The target is a CAP domain-containing protein from an unclassified Mesorhizobium, and the sequence used here may be just one domain of it.

Target sequence: MAVLVSSCVGTAQPVVAADFGPETLGLVNSYRGNRGLPLLSSHPTLKALARQHSQYQAARHHIGHDGYRERSAKAKAAGTSGICVENVGAGYRDARQLFSGWRSSRRHNRNLLRQGLRYAGISVVGGYATFFACE

The site takes in a loop from H61 to H65, a strand and loop from V88 to R93, and a largely helical stretch from Q97 to H108. A 67-residue minibinder meets it mainly through its second helix.

Starting binder: MKKELTKEEKEALKNLKKQIKEAVEKGEFDIADDYLGALYFKLKDAGYPELAEKEKKKKGKYEKEKQ

Computed backbone of the complex, before any changes:
Amino acid sequence: MAVLVSSCVGTAQPVVAADFGPETLGLVNSYRGNRGLPLLSSHPTLKALARQHSQYQAARHHIGHDGYRERSAKAKAAGTSGICVENVGAGYRDARQLFSGWRSSRRHNRNLLRQGLRYAGISVVGGYATFFACE
Amino acid sequence: MKKELTKEEKEALKNLKKQIKEAVEKGEFDIADDYLGALYFKLKDAGYPELAEKEKKKKGKYEKEKQ
Repeated sequence: MAVLVSSCVGTAQPVVAADFGPETLGLVNSYRGNRGLPLLSSHPTLKALARQHSQYQAARHHIGHDGYRERSAKAKAAGTSGICVENVGAGYRDARQLFSGWRSSRRHNRNLLRQGLRYAGISVVGGYATFFACE
Repeated sequence: MKKELTKEEKEALKNLKKQIKEAVEKGEFDIADDYLGALYFKLKDAGYPELAEKEKKKKGKYEKEKQ
């Protein structure tokens, strides 16, 4: 019973996590809206940067902030302030788990609630997640 | 039977615990938090909510040791 419900549906093949980044951004925005903060606009450059970093993390099987300064510089060139925050993650099954995991961590929650943020991108690749958001 | 972890679940939990330990040793506490969050949900999903809560409580412990 414990493993069974998901296993029975999935047959013999491993389940590849879908990119639930857009759904996670919706949860972040609900959270921000409930607290009176500006909602984050999905920014195509920030989403692409988040996707690239999630790909990098997936290829390395390791989460981290490698390349953060370069991402912030690219965000500035794309019309943001270049003042950015970043959360990463691995091993969550869906957007609700990912959001809950970030919210329950003081450092990650501070980033989710940063007042000056206007733009964000969230992408999950191979179970590796990046939230990259800028003023 | 419901309470017994599968081999795959045991392996995933071991790997997450290893990643948490390594991140803490490097002082990368945001990384440690991410792996701990994943560990928490994997334990809940496997039917071990009390163990999940026990592991979750460790979060503040390593941050206080840093201070």

All structures and binding effects here are computed predictions, not measurements.

## K59L

Does K59L, in a binder loop, bring stronger binding than the starting design has? Yes, stronger binding is predicted.

The lysine hydrogen-bonds to target S104, whereas leucine rests against both S104 and S105. Binder D33 loses its contacts with S105, but binder K66 also no longer sits near the like-charged target R107. Nonpolar packing or reduced repulsion could explain the gain. K59L is carried forward.

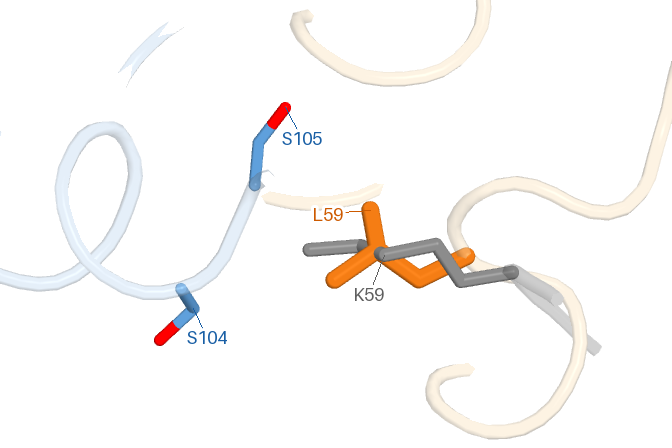
K59L beside target S104 and S105, with the old side chain gray, the new one orange and target residues blue. Each close-up shows one of several predicted models, with close polar atoms joined by dashes; the discussion ignores those that don't recur across predictions.

## I31V

Is predicted binding worse or better with I31V, in the binder's second helix? Worse.

Both side chains lie against target I63, so no change of partner explains the result. Valine is one carbon smaller and may cover this hydrophobic neighbor less fully.

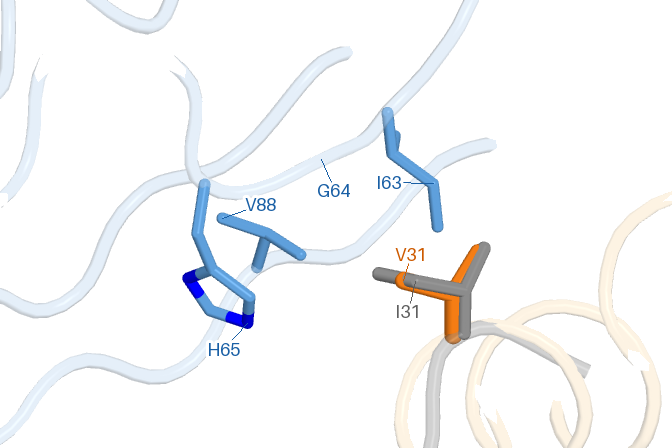
I31V with target I63, G64, H65 and V88.

## D45K

Were the binder to carry D45K, farther along that helix, how would it fare? Likely far worse than the best design so far.

The aspartate forms a salt bridge with target R93 and a hydrogen bond with Q97. With lysine, the binder has no reliable modelled placement. Losing the negative charge opposite R93 is a plausible cause, and a positive one could add repulsion.

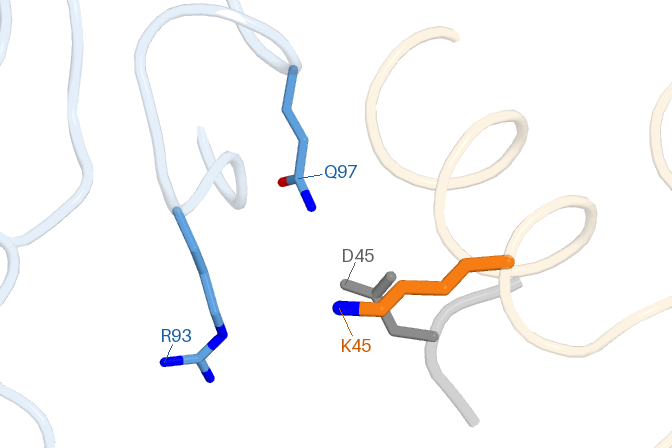
D45K with target R93 and Q97.

## A38L

Does A38L, in the middle of the second helix, loosen the binder's hold? Yes, the predicted hold is greatly reduced.

Alanine nestles against target G91 and Y92, with a backbone hydrogen bond to Y92. The leucine variant cannot be positioned with confidence. The helix probably approaches too closely here to admit a bulky side chain.

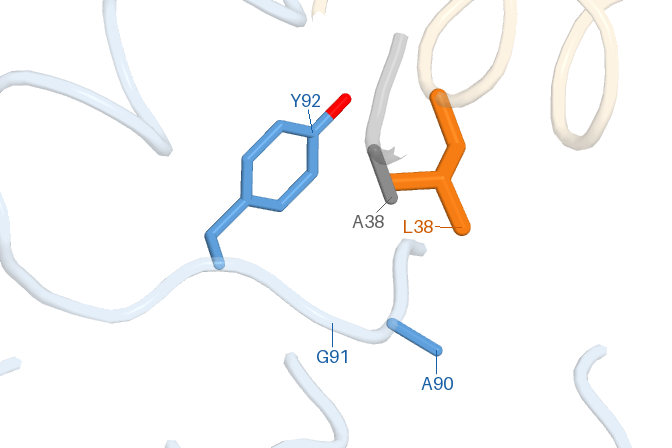
A38L with target A90, G91 and Y92.

## F41W

How would F41W change the binder's engagement with the target? It is expected to weaken engagement.

Phenylalanine, on the second helix, sits against target Y92, Q97 and S100, and tryptophan touches the same residues. The contacts do not explain the decline, though the larger ring system may fit less comfortably.

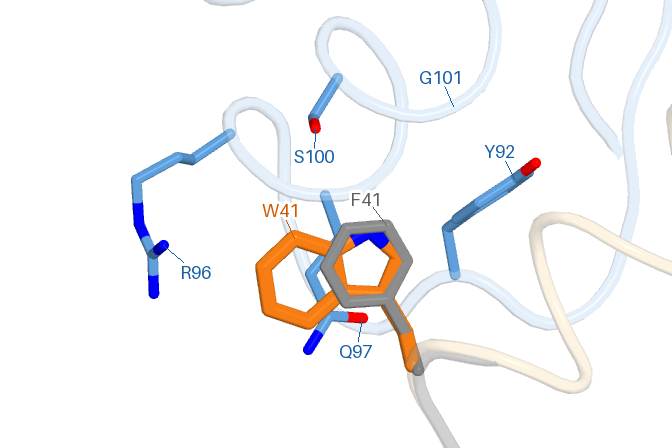
F41W with target Y92, R96, Q97, S100 and G101.

## Y35N

Does Y35N, also in the second helix, bind more strongly than the best design so far? No, predicted binding weakens sharply.

The tyrosine both leans on target I63 and hydrogen-bonds to its backbone. With asparagine, no dependable binding arrangement emerges. It can form hydrogen bonds, but probably lacks the reach and nonpolar surface to replace tyrosine.

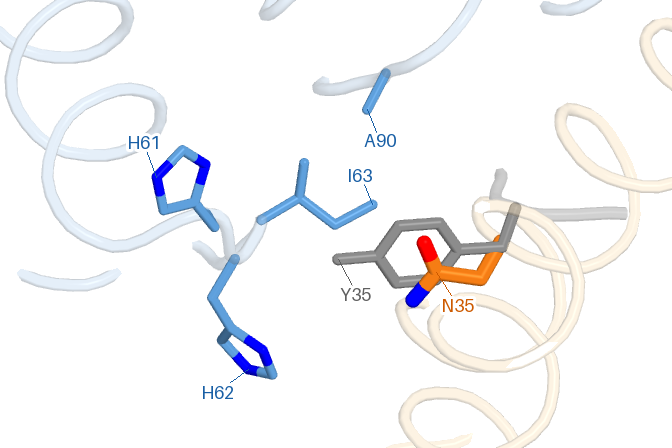
Y35N with target H61, H62, I63 and A90.

## Y35F

Is binding worse or better with Y35F? Much worse, by prediction.

Phenylalanine keeps the ring and removes only the hydroxyl, yet the binder's position becomes uncertain. This suggests that the hydrogen bond to the backbone of target I63 is important and that ring packing alone is insufficient.

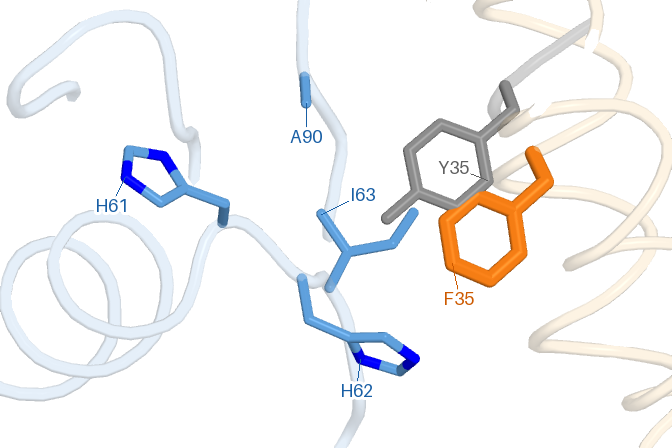
Y35F with target H61, H62, I63 and A90.

## Y35M

How would a binder carrying Y35M fare against the target? Likely far worse than the best design so far.

Methionine is flexible and hydrophobic, but cannot donate tyrosine's hydrogen bond to target I63. Again the modelled complex is unreliable. Together, the substitutions here suggest a need for a hydrogen-bond donor held at the end of a long, rigid side chain.

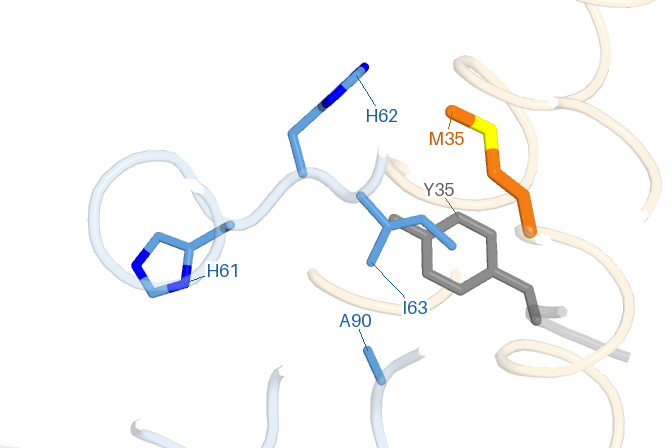
Y35M with target H61, H62, I63 and A90.

## D45Q

Does D45Q reduce the binder's grip? Yes, the computed grip is much weaker.

Glutamine could in principle hydrogen-bond to target Q97, but cannot replace the salt bridge with R93, and the variant finds no convincing placement. Since a neutral residue suffers as lysine does, repulsion alone is an unlikely explanation. Aspartate's negative charge, perhaps with its short reach, appears to matter.

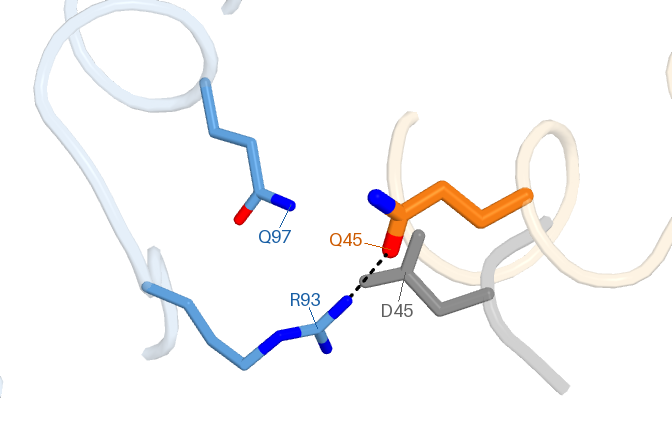
D45Q with target R93 and Q97.

## D34S

What would D34S, in the second helix, do to engagement? It is predicted to strengthen it.

The aspartate presses against target I63, V88 and H108 and hydrogen-bonds to H108. Serine gives these contacts up, forms a hydrogen bond to the backbone of V88, and keeps the backbone hydrogen bond to Y92. Elsewhere, binder D33 regains its contacts with target S105, and binder E63 gains a salt bridge with target R106.

A small, neutral side chain may suit this enclosed spot because burying a charge is costly. D34S joins K59L in the best design so far.

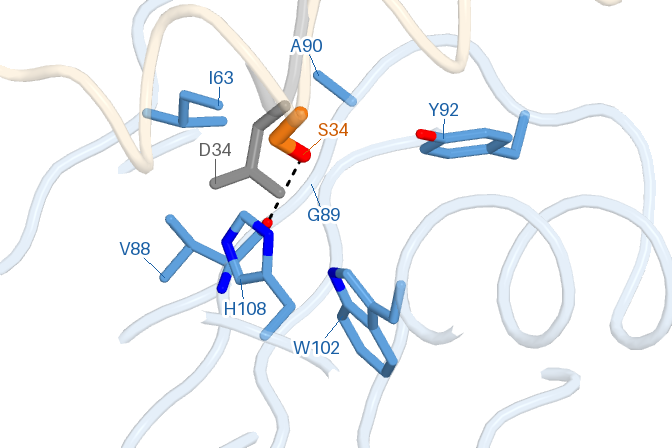
D34S with target I63, V88, G89, A90, Y92, W102 and H108.

## F41S

Does F41S give stronger binding than the best design so far? No, modelled binding weakens greatly.

Serine still touches target Q97 and hydrogen-bonds to the backbones of Q97 and G101, but the packing against Y92 and S100 disappears. Contacts shift elsewhere too: binder D33 gains a salt bridge with target R107, while binder A38 leaves target G91. The new polar contacts apparently cannot make up for the ring's broad surface.

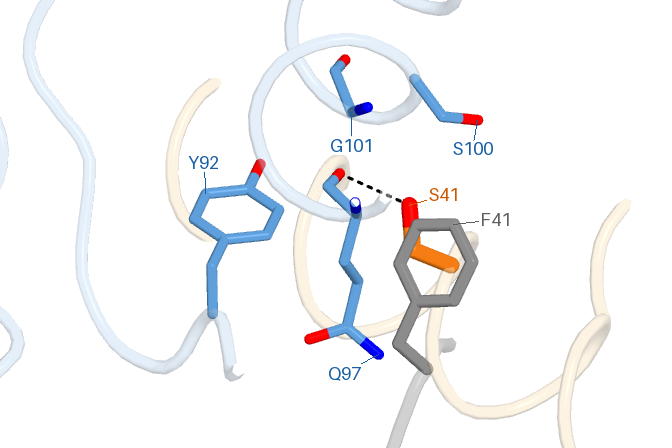
F41S with target Y92, Q97, S100 and G101.

## F41L

Is binding worse or better with F41L? The prediction is far worse.

Leucine stays against target Y92 and Q97 but misses S100. Binder S34 gains a hydrogen bond to target H108, while binder D30 and L59 lose their packing on R107 and S104, respectively. Hydrophobicity alone seems inadequate, perhaps because a branched side chain cannot cover the patch as a flat ring does.

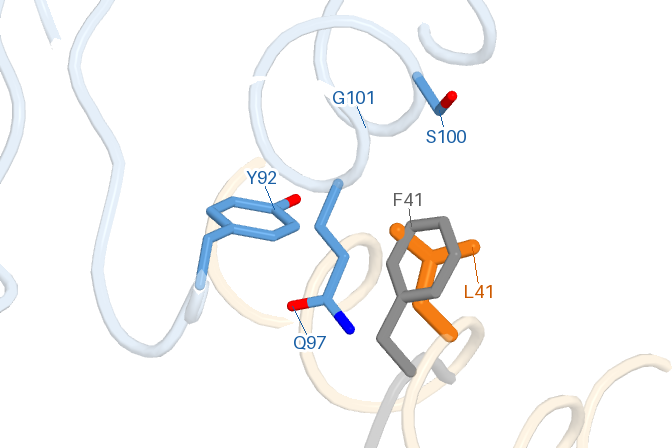
F41L with target Y92, Q97, S100 and G101.

## E63D

Were the binder to carry E63D, in its fourth helix, how would it compare? Likely on par with the best design so far.

Aspartate is shorter than glutamate but keeps the salt bridges with target R106 and R107. The long, flexible arginines can presumably accommodate the difference. E63 stays.

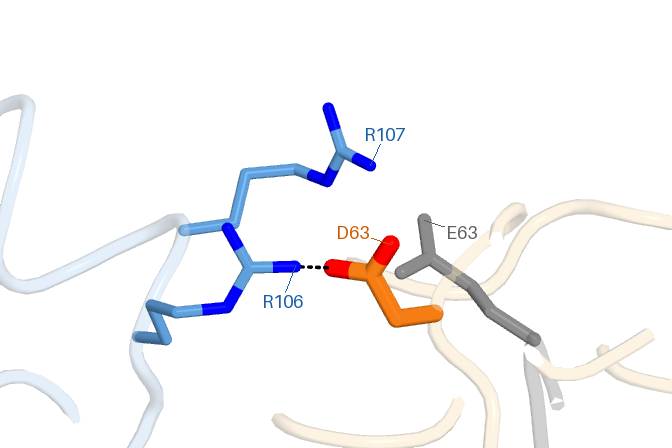
E63D with target R106 and R107.

## F41Q

Does F41Q weaken the hold on the target? Yes, the predicted hold falls considerably.

Glutamine reaches target Q97 and S100 but loses Y92. Binder S34 and K42 gain hydrogen bonds, while binder D30 loses its contacts with target R107 and H108. Across the substitutions at 41, tryptophan alone keeps all of phenylalanine's partners and costs least, which points to an aromatic ring of the proper size.

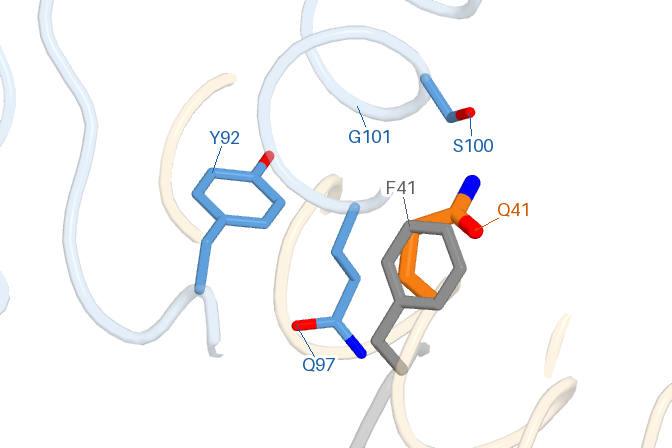
F41Q with target Y92, Q97, S100 and G101.

## D30W

How would D30W, near the start of the second helix, change engagement? It leaves predicted engagement about the same.

Aspartate hydrogen-bonds to target H65, touches R107 and has a backbone hydrogen bond to H108. Tryptophan instead lies against H65 and R107 without those bonds. Binder D33 also loses packing on target S105, and binder E63 its salt bridge with R106. The larger contact surface may offset these losses. D30 stays.

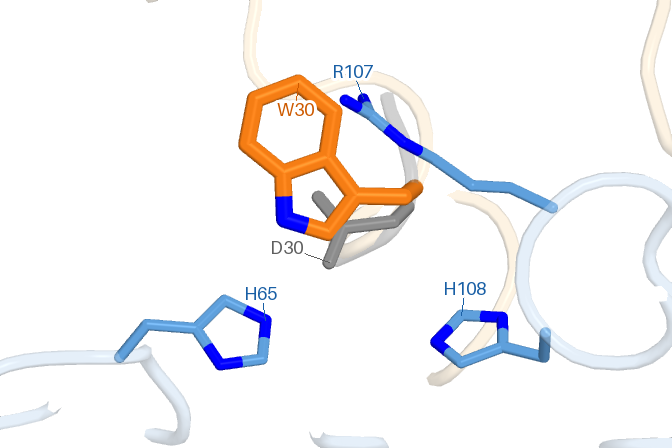
D30W with target H65, R107 and H108.

## E63L

Does E63L bring stronger binding? No, computed binding roughly matches the best design so far.

The salt bridges with target R106 and R107 vanish, and leucine makes no lasting target contact. Binder S34 and Q67 gain hydrogen bonds to target H108 and R107, respectively, while binder L59 leaves S104. Either the salt bridges contribute little or the new bonds compensate. E63 is retained.

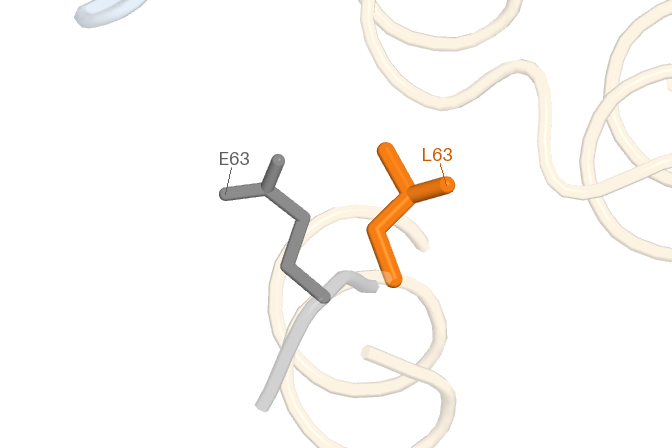
E63L, with the old binder laid onto the new pose and no target residue near enough to draw.

## What this target wants from a binder

The best design overall combines K59L and D34S. It is predicted to bind far better than the starting design, with a confidently modelled interface.

Final binder: MKKELTKEEKEALKNLKKQIKEAVEKGEFDIADSYLGALYFKLKDAGYPELAEKEKKKLGKYEKEKQ

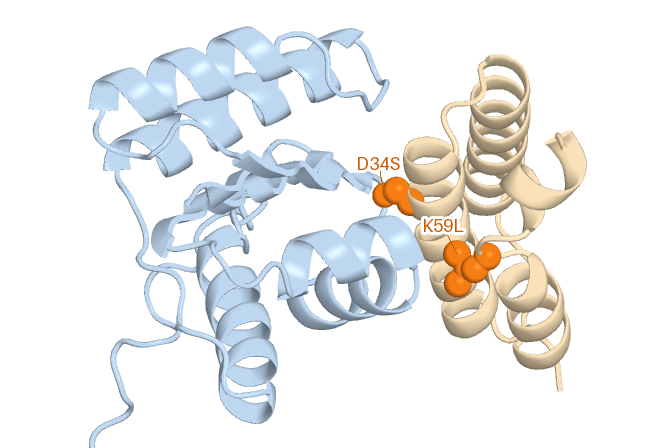
The final complex, with the target pale blue, the binder pale orange and the side chains that differ from the start as orange spheres.

The predictions favor an interface carried by the binder's second helix. It needs tyrosine at 35 to pack against and hydrogen-bond to target I63, a small residue such as alanine at 38 against G91 and Y92, phenylalanine at 41 across Y92, Q97 and S100, and aspartate at 45 opposite R93.

They also prefer serine to aspartate at binder position 34, beside the backbone of target V88, isoleucine to valine at 31, against I63, and leucine to lysine at 59, against S104. Binder positions 30 and 63 tolerate the substitutions tried, even when polar contacts are lost.

The changes predicted to cost most, and so to avoid, are removing the hydroxyl at 35, adding bulk at 38, giving up the aromatic ring at 41, and neutralizing or reversing the charge at 45.